# Fitting a minibinder to a strand and helices of a GNAT family protein

A site built from both strands and helices poses a double chemical problem: backbone groups need hydrogen-bond partners, while the side chains around them need neighbours of compatible shape and polarity. Here the site belongs to a GNAT family protein from Flavobacteriaceae, and a 74-residue minibinder meets it mainly through its second strand and second helix. All structures and binding outcomes below are computed, not measured.

Target sequence: MGNEFQGSGLNTHMKFLMLEYAFETLNFDKVCFTIDERNIKSRKAVEKLGATLAGILRKDVLMLDGFKRSSYYYGILKEEWPEINQL

Starting binder: MSEREQLRRYEEALRDALAASRASGRPQRVPLVDPETGDIIELVVSAPRSMSDAEIDRAARETARELYAFFENI

Each mutant is built on and compared with the baseline, the best design up to that point. Target residues are labelled as such, and all others belong to the binder.

## 1. p.Asp39Met and p.Ser46Arg

Asp39, in the second strand, rests on target Ile35 and hydrogen-bonds to target Asn39, Ser42 and the Asp36 backbone. Ser46, in the following loop, hydrogen-bonds to target Asp29. Carrying both replacements, the modelled complex appears more stable than the starting one, and this mutant becomes the baseline.

Met39 keeps the packing but gives up the hydrogen bonds, and the Gly38 backbone loses its bond to target Arg69. Arg46 forms a salt bridge with target Asp29. Pairing charges may help, as may avoiding the cost of stripping water from an aspartate, but neither replacement is tested alone.

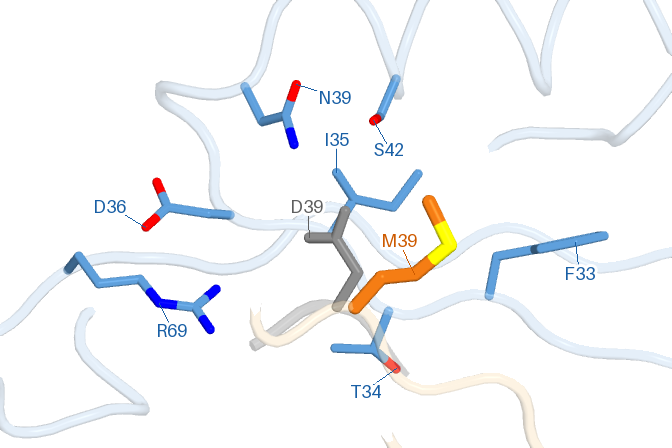
The p.Asp39Met replacement, with the old side chain gray, the new one orange, and target residues including Ile35, Asn39 and Ser42 blue. Each close-up shows one of several predicted models, with close polar atoms joined by dashes; the text goes by what most predictions agree on, which may be fewer bonds.

## 2. p.Thr63Leu

Thr63, in the second helix, only grazes target Tyr21, Leu26 and Phe28. Introducing p.Thr63Leu raises the binder's predicted affinity, and the replacement is kept.

Leu63 settles against those same residues, although Asn73 loses contact with target Met14. A longer, wholly nonpolar side chain probably fills this hydrophobic patch better than threonine does.

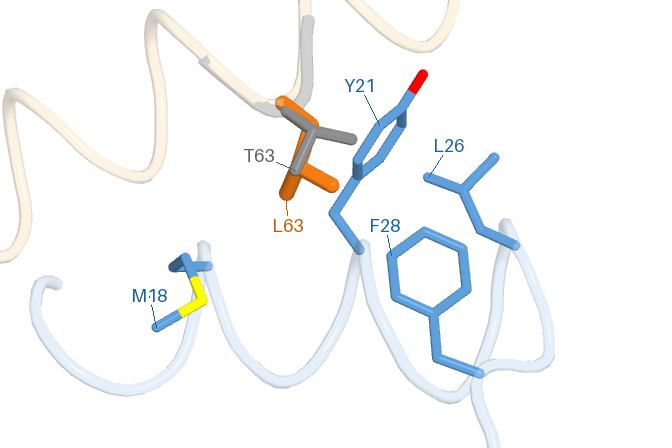
The p.Thr63Leu replacement beside target Met18, Tyr21, Leu26 and Phe28.

## 3. p.Leu63Trp

Leu63 now lies against target Tyr21, Leu26 and Phe28. With p.Leu63Trp, the binder is predicted to hold the target far less firmly, so leucine stays.

Trp63 still touches target Tyr21 and Leu26, but both it and Leu18 lose contact with target Phe28. The rigid indole is probably too bulky for the space, a reminder that hydrophobic surface helps only when it fits.

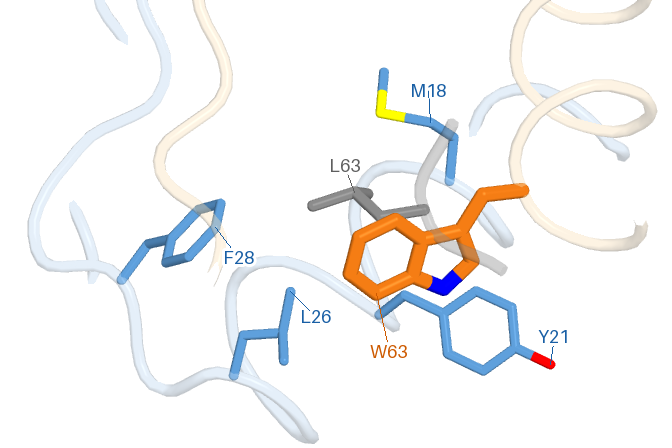
The p.Leu63Trp replacement beside target Met18, Tyr21, Leu26 and Phe28.

## 4. p.Leu43Phe

Leu43 extends from the second strand onto target Phe28 and Val31. In terms of predicted binding, p.Leu43Phe makes the binder superior to the baseline, and it is carried forward.

Phe43 retains those partners and also reaches Met18 and Ala22 on a target helix. The ring seems to occupy room that leucine leaves empty.

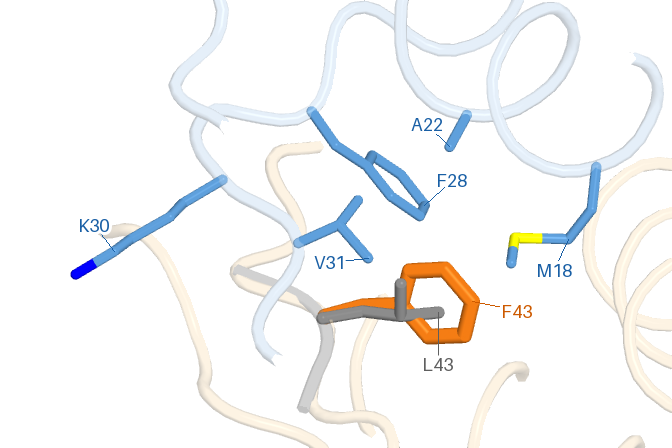
The p.Leu43Phe replacement among target Met18, Ala22, Phe28 and Val31.

## 5. p.Glu62Arg

Glu62, in the second helix, leans on target Tyr21. In silico, p.Glu62Arg should leave affinity about the same, and the baseline stands.

Arg62 touches the same tyrosine. Since reversing the charge matters so little, the contact likely depends on the hydrocarbon stem that both side chains have.

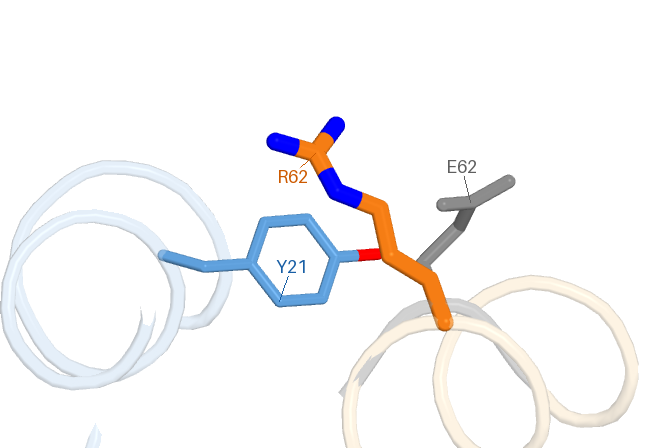
The p.Glu62Arg replacement next to target Tyr21.

## 6. p.Leu18Asn, p.Ile40Met and p.Val44Asp

Leu18, in the first helix, contacts target Phe28. In the second strand, Ile40 pairs backbones with target Thr34, while Val44 both pairs with and rests against target Asp29 and Lys30. Carrying all three replacements, the modelled complex appears far less stable than the baseline, and none is kept.

Asn18 has no lasting target contact. The backbone bonds survive, but Asp44 no longer packs against target Lys30 and sits beside the like charge of target Asp29. Added packing, including Met40 on target Thr34, does not compensate. Charge repulsion and lost hydrophobic contact are plausible causes, though their shares cannot be separated.

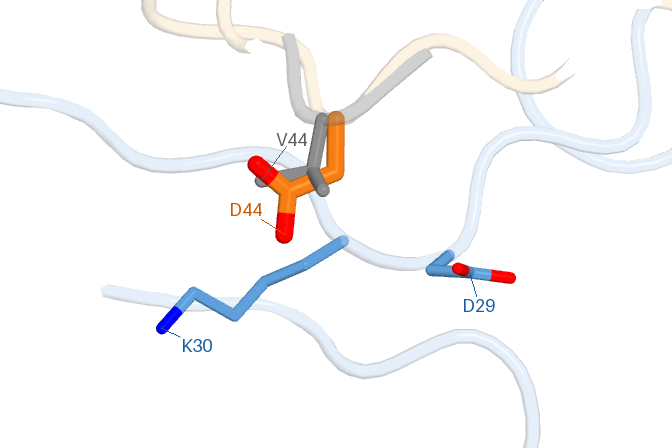
The p.Val44Asp replacement beside target Asp29 and Lys30.

## 7. p.Glu66Leu

Glu66, in the second helix, lies against target Leu17 and Met18. Introducing p.Glu66Leu keeps predicted affinity roughly level, so the baseline is unchanged.

Leu66 adds target Tyr21 to those partners, and Leu63 reaches target Met18. The contacts do not explain why this extra packing brings no gain.

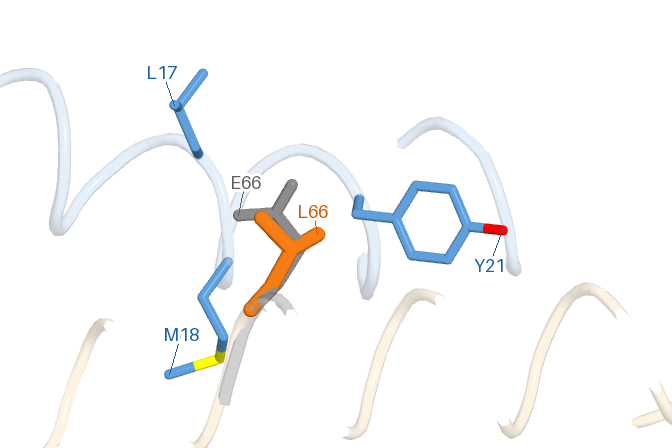
The p.Glu66Leu replacement beside target Leu17, Met18 and Tyr21.

## 8. p.Glu66Leu, p.Leu67Val and p.Ile74Gln

Glu66 touches target Leu17 and Met18, neighbouring Leu67 just brushes target Met18, and the terminal Ile74 rests on target Lys15 and Ala45. With all three replacements, the binder is expected to hold the target more firmly, and this mutant becomes the baseline.

Leu66 again reaches target Tyr21, Val67 sits against target Met18, and Gln74 hydrogen-bonds to target Lys15 and Ser42. Met39, Ile40 and Ile41 gain packing on target Phe33, Thr34 and Met18 respectively, while Leu63 loses target Leu26. Because p.Glu66Leu alone is neutral, the benefit presumably comes from the other replacements or the combination, perhaps through a subtle reseating of the binder.

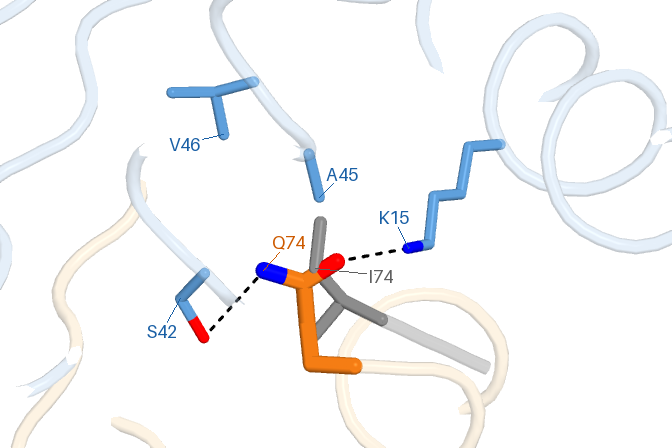
The p.Ile74Gln replacement among target Lys15, Ser42, Ala45 and Val46.

## 9. p.Val45Tyr, p.Ala59Leu and p.Leu63Met

Val45, at the end of the second strand, touches target Phe28. In the second helix, Ala59 meets target Leu26, and Leu63 meets target Tyr21 and Phe28. In terms of predicted binding, these replacements make the binder inferior to the baseline, and they are dropped.

Tyr45 spreads over target Leu26, Asn27 and Phe28 and hydrogen-bonds to the target Leu26 backbone. Leu59 adds target Tyr21, and Met63 adds target Ala22. However, Leu18 leaves target Phe28 and Arg46 loses its salt bridge. Together, the longer side chains may crowd this region.

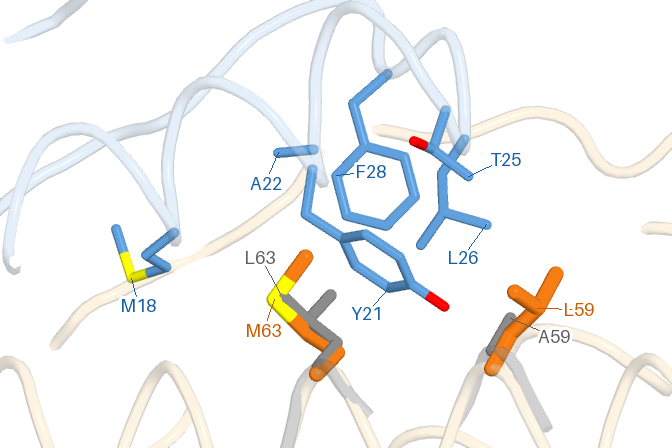
The p.Leu63Met and p.Ala59Leu replacements near target Tyr21, Ala22, Leu26 and Phe28.

## 10. p.Arg29Ser

Arg29, in the first strand, makes only glancing contact with target Tyr73. In silico, p.Arg29Ser should not appreciably alter affinity, and arginine stays.

Ser29 has no consistent partner on the target, and the marginal contact it gives up probably contributes little.

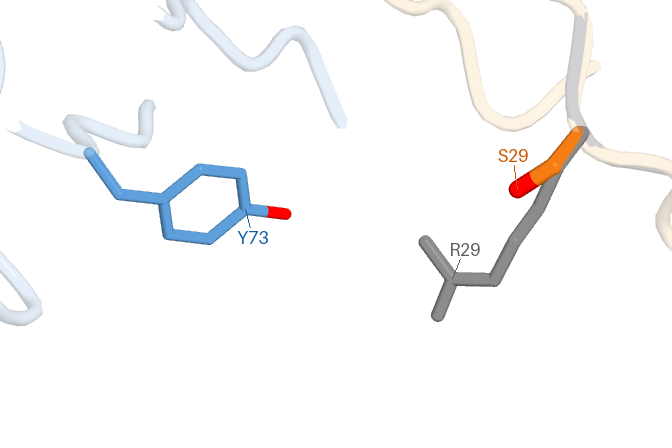
The p.Arg29Ser replacement with target Tyr73.

## 11. p.Val45Pro

Val45 rests against target Phe28. Carrying p.Val45Pro, the modelled complex appears about as stable as the baseline, which is retained.

Pro45 keeps that contact. Proline lacks an amide hydrogen and often disrupts strands, but it may be tolerated here because this residue makes no backbone bond to the target.

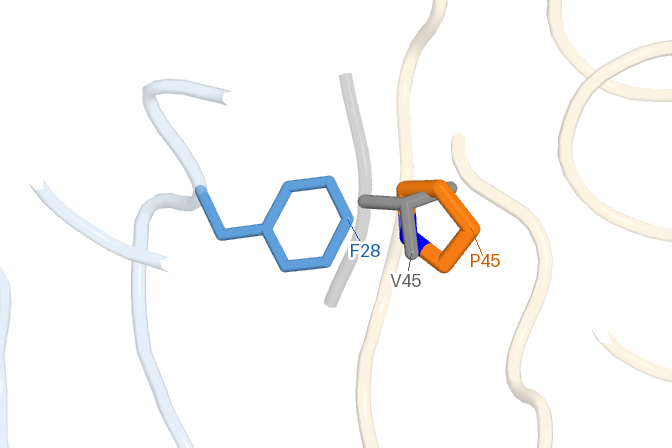
The p.Val45Pro replacement next to target Phe28.

## 12. p.Gln74Leu

Gln74 hydrogen-bonds to target Lys15 and Ser42. Introducing p.Gln74Leu leaves predicted affinity much the same, so glutamine remains.

Leu74 lies against the same residues without those bonds. Packing may substitute for them, since hydrogen bonds at an interface edge compete with water and often yield little net benefit.

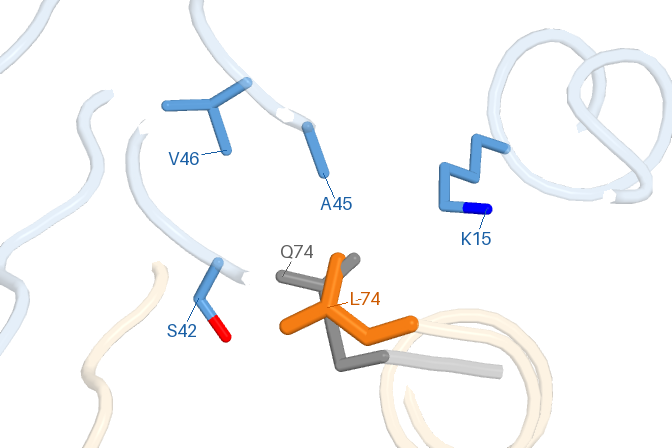
The p.Gln74Leu replacement among target Lys15, Ser42, Ala45 and Val46.

## 13. p.Pro27Lys and p.Val45Leu

Pro27, in a loop, scarcely reaches target Asp29, while Val45 contacts target Phe28. With both replacements, the binder is predicted to hold the target about as firmly, and neither is adopted.

Lys27 remains at the fringe, forming no salt bridge, and Leu45 keeps valine's partner. Arg29 gains a hydrogen bond to target Tyr73 and Arg46 gains packing on target Asp29, but these additions seem too peripheral to matter.

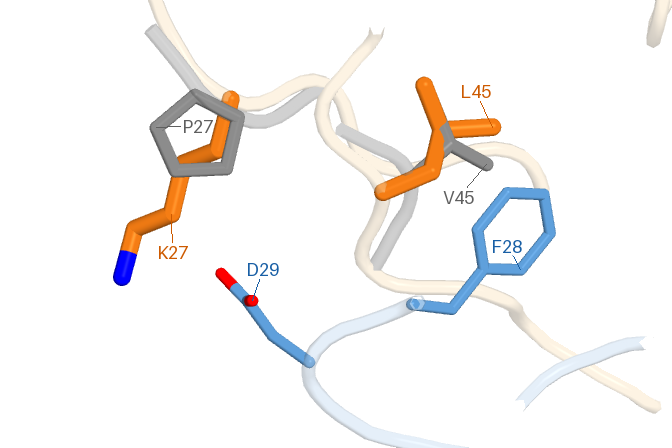
The p.Val45Leu and p.Pro27Lys replacements with target Phe28 and Asp29.

## 14. p.Ile40Thr

Ile40 meets target Thr34 through both backbone pairing and packing. In terms of predicted binding, p.Ile40Thr puts the binder on par with the baseline, which stands.

Thr40 loses the packing but preserves the hydrogen bonding, suggesting that the backbone does the main work here.

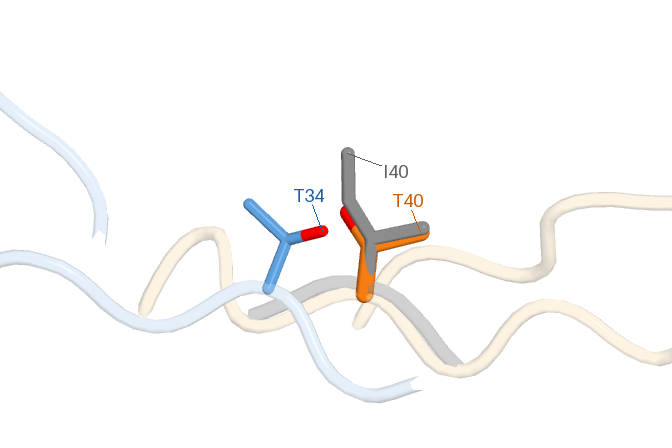
The p.Ile40Thr replacement next to target Thr34.

## 15. p.Ile40Val

Ile40, still paired with and resting on target Thr34, is now shortened by one carbon. In silico, p.Ile40Val should have little effect on affinity, and isoleucine stays.

Val40 maintains both kinds of contact. Isoleucine, threonine and valine all branch at the beta carbon and suit strands, which may explain why they are interchangeable here.

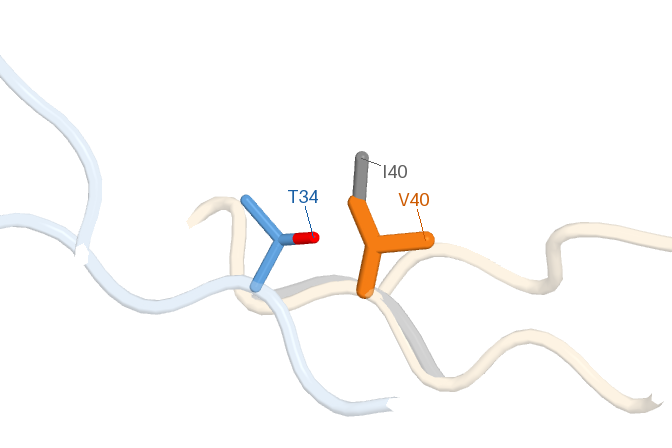
The p.Ile40Val replacement next to target Thr34.

## 16. p.Val45Tyr

Val45, which touches target Phe28, becomes tyrosine again, this time alone. Carrying p.Val45Tyr, the computed complex appears about as stable as the baseline, so valine remains.

Tyr45 stays on target Phe28. Target Asp29 loses its salt bridge with Arg46 and its packing with Val44, while Gln74 shifts its bond with target Ser42 to that residue's backbone. The salt bridge thus looks dispensable, and tyrosine alone does not account for the decline of mutant 9.

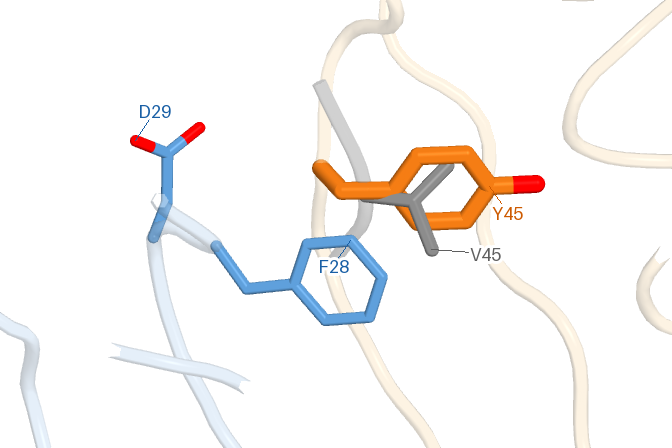
The p.Val45Tyr replacement beside target Phe28 and Asp29.

## 17. p.Leu66Trp

Leu66 covers target Leu17, Met18 and Tyr21. Introducing p.Leu66Trp keeps predicted affinity near that of the baseline, which is retained.

Trp66 holds on to target Leu17 and Met18 but not Tyr21, and Val67 loses target Met18. This position apparently has more room than position 63, although the extra bulk earns nothing.

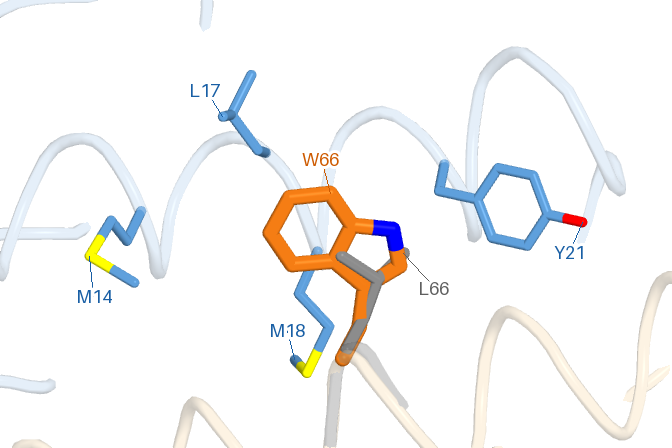
The p.Leu66Trp replacement among target Met14, Leu17, Met18 and Tyr21.

## The resulting design

Mutant 8 is the best of the series and is predicted to bind far better than the starting design. It carries p.Asp39Met, p.Leu43Phe, p.Ser46Arg, p.Thr63Leu, p.Glu66Leu, p.Leu67Val and p.Ile74Gln, and its interface is modelled with confidence.

Final binder: MSEREQLRRYEEALRDALAASRASGRPQRVPLVDPETGMIIEFVVRAPRSMSDAEIDRAARELARLVYAFFENQ

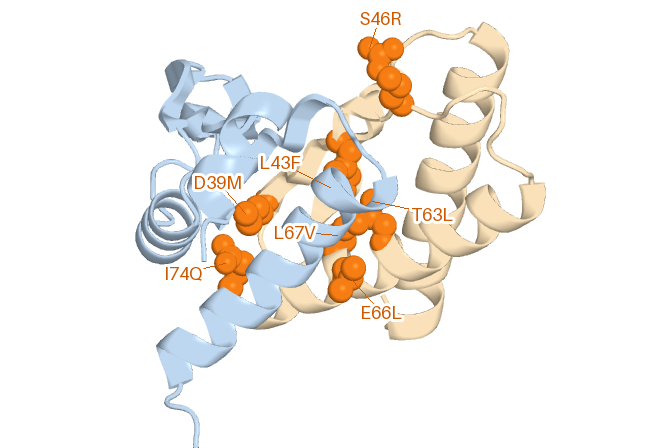
The whole final complex, with the target pale blue, the binder pale orange, and side chains that differ from the start as orange spheres.

## What this target wants from a binder

The predictions favor a paired strand backed by well-fitted hydrophobic side chains. The backbones of positions 40, 42 and 44 bond to target Thr34, Cys32, Lys30 and Asp29. The clearest side-chain preferences are phenylalanine at 43, spanning target Met18, Ala22, Phe28 and Val31, and a medium-sized aliphatic residue, leucine, at 63. Leu18, Ile41 and Phe70 extend this nonpolar surface, though none is tested alone.

Met39 with Arg46, and Val67 with Leu66 and Gln74, are favored only as groups. Positions 27, 29, 40, 45, 62, 66 and 74 accept alternatives with little predicted change.

The models argue against tryptophan at 63 and against placing longer side chains at 45, 59 and 63 together. They also disfavor the combination that includes a polar residue at 18 and an acid at 44, beside target Asp29. Every mutant with lower predicted affinity loses the contact between Leu18 and target Phe28, so the packing around that ring appears well worth preserving.